# Fitting a minibinder to an aromatic sheet

An exposed β-sheet poses an awkward chemical problem: a binder must cover its aromatic and aliphatic side chains while accommodating the charges and backbone groups around them. Here that surface belonged to a PEP-CTERM sorting domain-containing protein from Coelosphaeriaceae, and its partner was a 64-residue minibinder.

Target sequence, possibly a single domain: MTNLLANFIKYSTIGGATLMCLTLLSQPAQAILVTVNSTQYDVTAFNGNYNDNASKFATPANGGLMPWYGNQTLTEQFALAVYNLTPTNGGLADNNTLGVGPLFARASETFSSDRSSFLLVLTSSISINSVNSGYPVGQVVYYAPYSDSNASYAIATAVPWETDAVSVIGSTFLFAGGVWTKRKLAKPLNKD

Starting binder: DFEEATPEEAREALEELRSGEVLDAERDDDSVTITVRTPDGEIYDHQLERTDDDGSVIKKPRRR

All structures and binding effects were computed, not measured. Each round made one substitution in the current lead, the best design so far, and only predicted improvements were carried forward.

## The binder's sheet and helix

Round 1 made I34→L in the binder's second strand, where isoleucine rested on target F111 and F118. The prediction was a large setback. No reliable pose emerged. Since leucine is equally large and similarly hydrophobic, the position of the branch probably mattered.

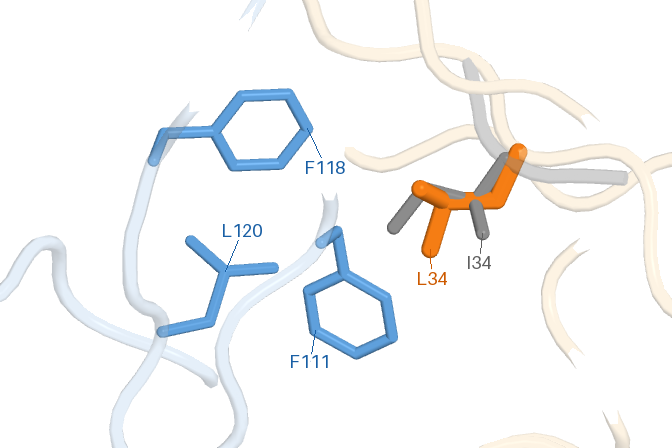
I34→L laid onto the earlier pose near target F111, F118 and L120, with the old side chain gray, the new one orange and target residues blue. Each close-up shows one of several predicted models, with close polar atoms joined by dashes; the text counts only contacts that most of the models share.

Round 2 tried P7→F in the binder's helix, where proline touched target Y135 and Q139. This left the modelled hold looser than the current lead's. Phenylalanine kept Q139 but lost Y135, suggesting that its ring fitted this spot poorly.

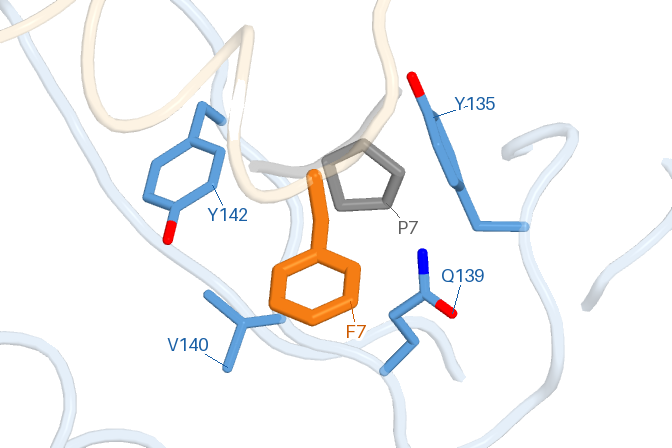
P7→F beside target Y135, Q139 and Y142.

In round 3, R11→Q replaced a helix arginine that formed a salt bridge with target E76 and lay against Y142. Computed binding was far weaker. The binder could not be placed with confidence, plausibly because shorter, neutral glutamine cannot supply that ion pair.

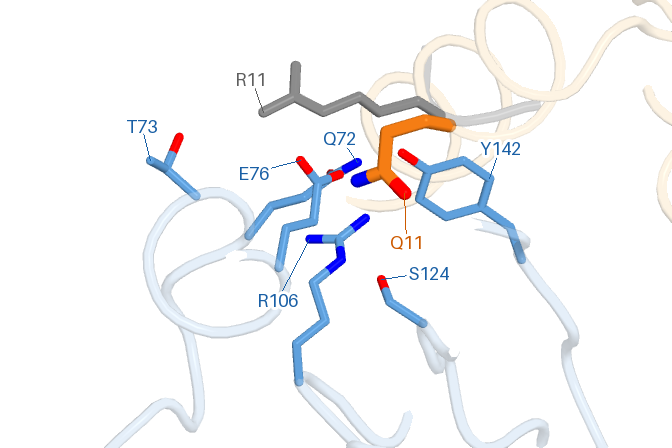
R11→Q overlaid on the earlier pose, near target T73, E76 and Y142.

Round 4 made A25→M in the first strand. Alanine nestled against target F111, S112 and F118, with a backbone hydrogen bond to S113. Predicted binding was severely impaired. No dependable complex resulted; the longer side chain may have prevented the strand's close approach.

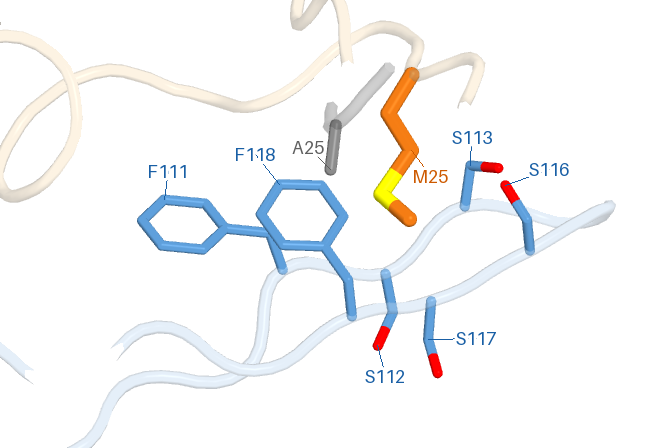
A25→M among target F111, S112, S113 and F118.

Round 5 tested V32→I in the second strand, where valine met target F118 and Y146. Carrying it, the binder was predicted to bind far worse than the current lead. Its placement became uncertain, hinting that there was little room for even one more carbon.

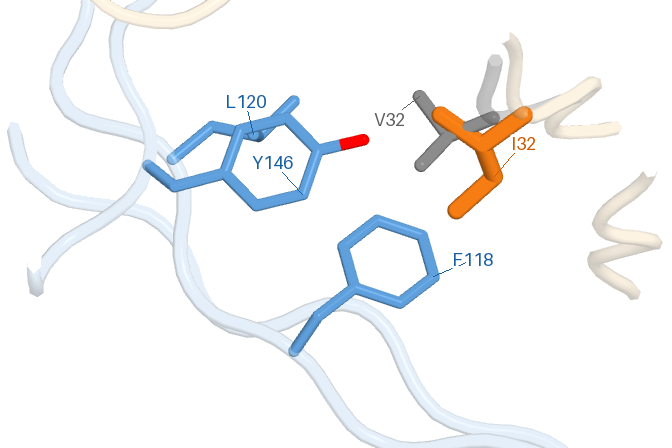
V32→I overlaid on the earlier pose, near target F118, L120 and Y146.

## The fourth strand and the rest of the sheet

Round 6 introduced V57→K in the fourth strand, where valine had no consistent target contact. In the prediction this was an improvement, and K57 joined the current lead. Lysine only grazed target S133 and Y143, so the contacts did not explain the gain.

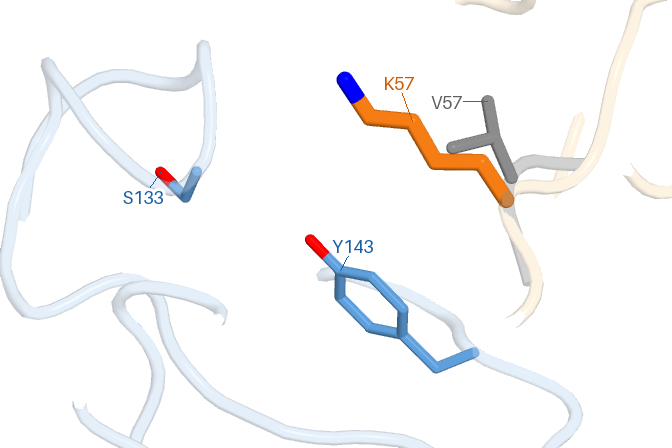
V57→K near target S133 and Y143.

In round 7, S56→L replaced the neighbouring serine, which touched target A144 and hydrogen-bonded to its backbone. The modelled hold became tighter, and L56 was kept. Leucine contacted target L120, A144 and Y146, while its main chain bonded to that of A144. Added hydrophobic burial probably outweighed the packing lost by binder L48, R50 and I58, although binder K57 also gained a hydrogen bond to the target's S133 backbone.

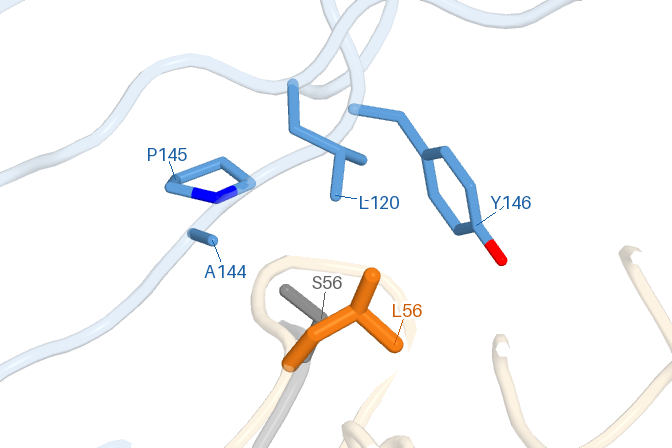
S56→L beside target L120, A144 and Y146.

Round 8 tried A25→V at the alanine lying against target F111, S112 and F118. Computed binding was much weaker. Valine retained those neighbours, but the backbone bond to target S113 disappeared, as did the salt bridge from binder E26 to target R115. Extra bulk may have displaced the strand.

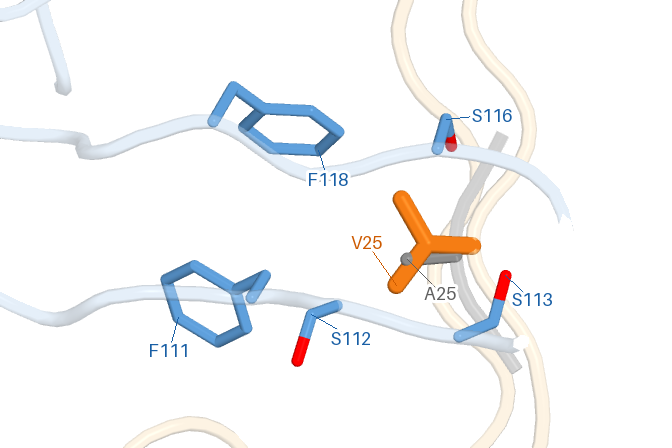
A25→V among target F111, S112, S113 and F118.

Round 9 made I34→P, replacing the isoleucine over target F111 and F118. Predicted binding was greatly impaired, with no trustworthy pose. Proline lacks a backbone NH and restricts the chain's geometry, so it may have disturbed the strand as well as the packing.

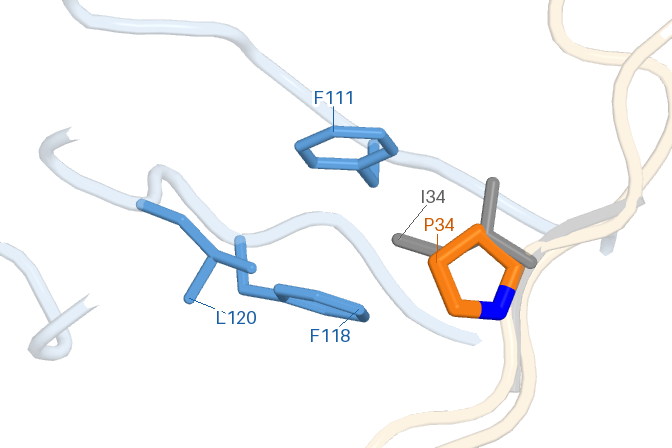
I34→P near target F111, F118 and L120.

## The helix face

In round 10, R18→D reversed a helix charge. Arginine had touched target A107, E109 and L122, as well as the similarly charged R106. The variant was expected to bind like the current lead. Aspartate formed a salt bridge with target R106, but binder E15 lost its own, and the new carboxylate sat near target E109. Gains and costs apparently cancelled.

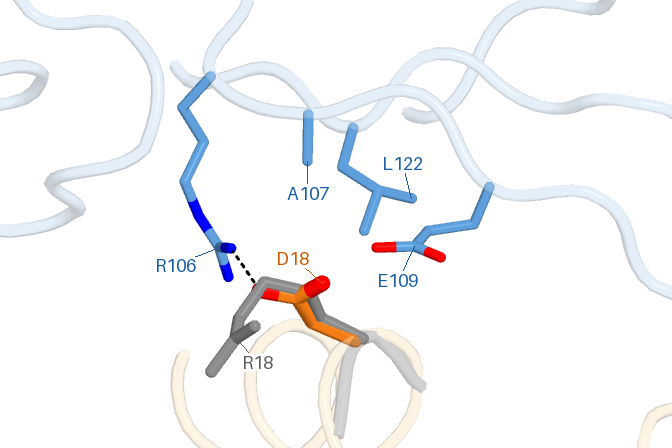
R18→D among target R106, A107, E109 and L122.

Round 11 tested P7→A at the proline touching target Y135 and Q139. The predicted change was neutral. Alanine reached the same partners, suggesting that the proline ring itself was dispensable.

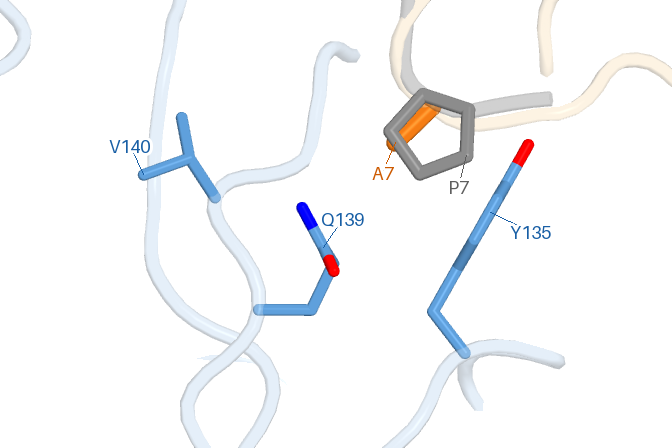
P7→A beside target Y135, Q139 and V140.

Round 12 made R11→E. In the current lead, this arginine paired with target E76, hydrogen-bonded to T73 and leaned on Y142. The substitution left the modelled hold far looser. No convincing pose remained, probably because a carboxylate would turn attraction to E76 into repulsion.

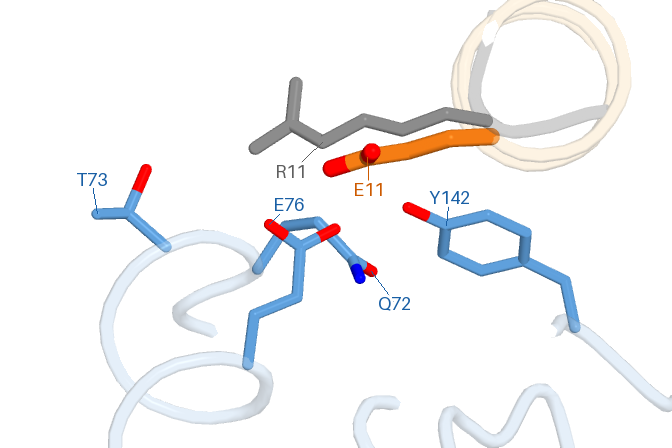
R11→E overlaid on the earlier pose, near target T73, E76 and Y142.

## The strands and the amino-terminal edge

Round 13 introduced G55→I in the fourth strand, where glycine only brushed target L98 and P145. Computed binding was tighter, and I55 entered the current lead. Isoleucine settled against target L98, Y143 and P145, probably covering nonpolar surface that glycine had left open. Binder D54 also gained a backbone hydrogen bond to target S149, while binder K57 lost its bond to target S133.

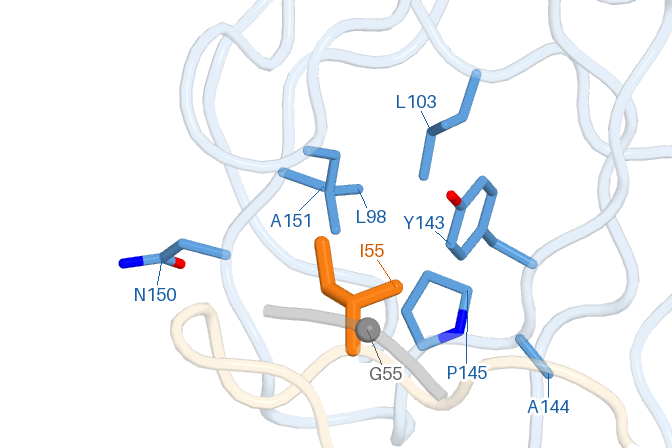
G55→I among target L98, Y143 and P145.

Round 14 tried I34→F, putting a ring where isoleucine met target F111 and F118. Predicted binding was strongly impaired. Phenylalanine still touched both, but binder A25 lost target F111, and binder R18 lost its packing against target R106 and A107. As with leucine and proline, a change of shape seemed costly here.

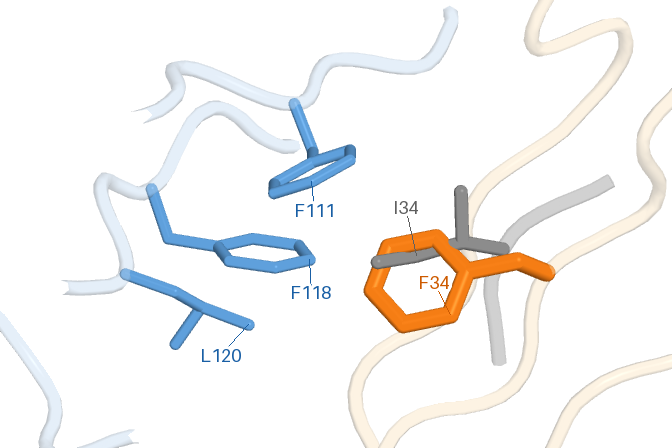
I34→F beside target F111, F118 and L120.

In round 15, A5→S altered a loop residue that made a backbone hydrogen bond to target Y135. With serine, the binder was predicted to bind like the current lead. The bond gave way to a glancing contact, so it had probably contributed little.

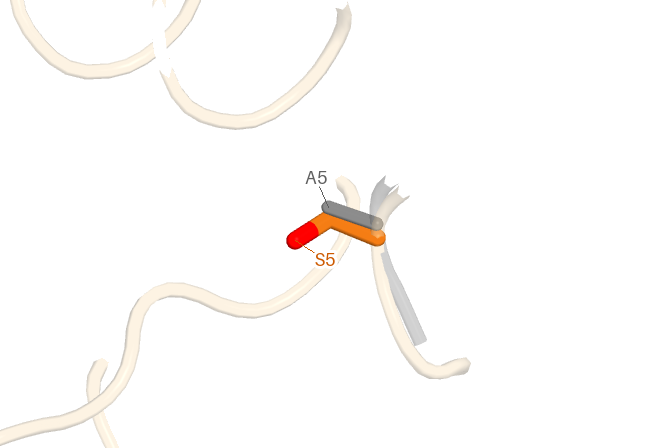
A5→S, with no target residue close enough to draw.

Round 16 made A25→L at the alanine that touched target F111, S112 and F118 and bonded to S113. The prediction was a setback. Leucine kept the packing, but its backbone bond went to target R115 instead, and binder R27 lost its backbone bond to target S116. The strand probably shifted to make room. Leucine cost less than the smaller valine, however, so size alone could not explain the series.

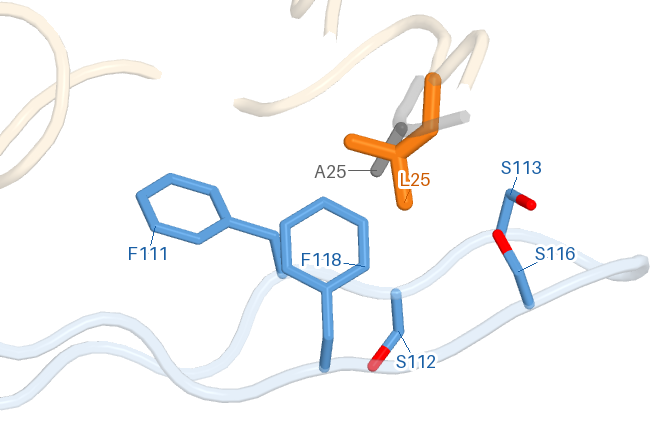
A25→L among target F111, S113, S116 and F118.

Round 17 tested R27→D in the first strand, where arginine lay across target F118 and Y146 and made a backbone bond to S116. This left the modelled hold about as it was. Aspartate kept the aromatic contacts, and both it and binder R50 hydrogen-bonded to target Y146. That may have offset losing the S116 bond and binder V32's contact with Y146.

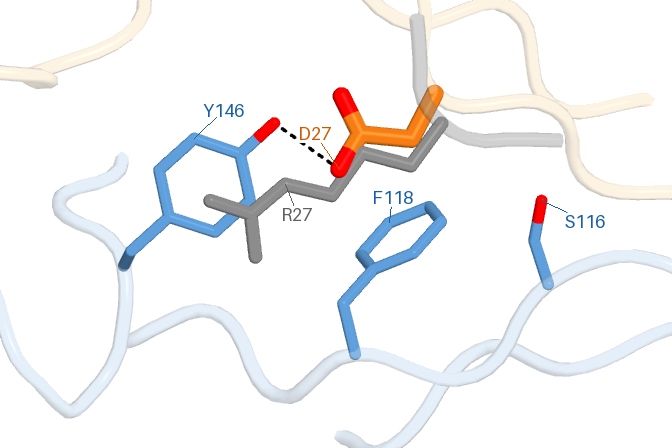
R27→D near target S116, F118 and Y146.

Round 18 made P7→L at the proline beside target Y135 and Q139. Computed binding was essentially unaltered. Leucine kept those contacts and added target V141 without evident benefit. Across the substitutions here, retaining Y135 seemed to matter more than adding surface.

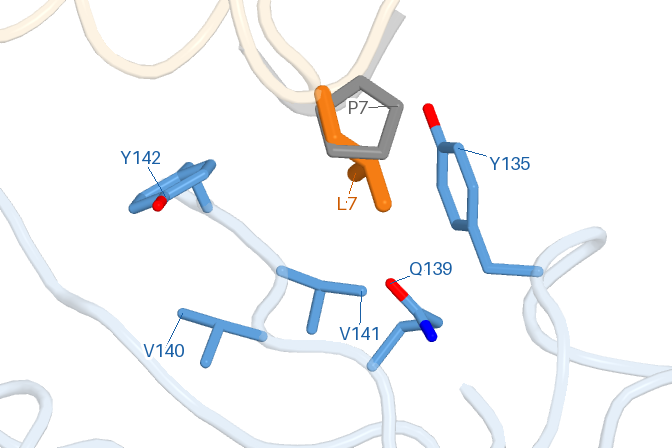
P7→L beside target Y135, Q139 and V141.

## The whole interface

The best design came from round 13 and combined G55→I, S56→L and V57→K. It had a confidently modelled interface and was predicted to bind far better than the start.

Final binder: DFEEATPEEAREALEELRSGEVLDAERDDDSVTITVRTPDGEIYDHQLERTDDDILKIKKPRRR

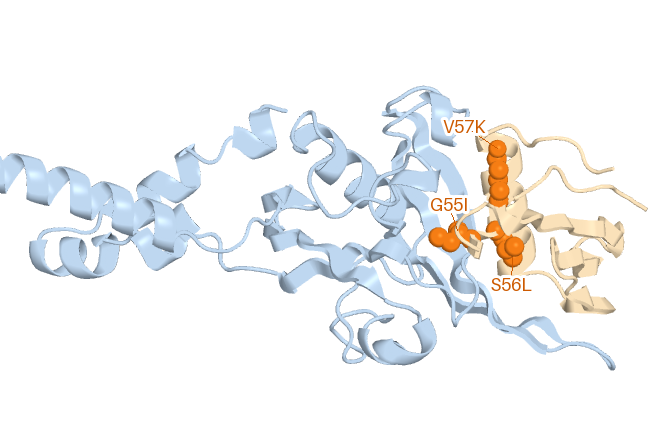
The final complex, with the target pale blue, the binder pale orange and side chains that differ from the start as orange spheres.

The predictions favored aliphatic side chains on the binder's fourth strand: I55 against target L98, Y143 and P145, and L56 against target L120, A144 and Y146. They also favored lysine at binder position 57, for unclear reasons. Around target F111 and F118, they preferred the existing shapes of binder A25, V32 and I34. On the helix, they favored positively charged R11 opposite target E76.

Binder positions 5, 18 and 27 tolerated the substitutions tried, and position 7 accepted alanine or leucine. The predictions argued against phenylalanine at 7, removing the positive charge at 11, enlarging 25, or reshaping 32 and 34, even conservatively.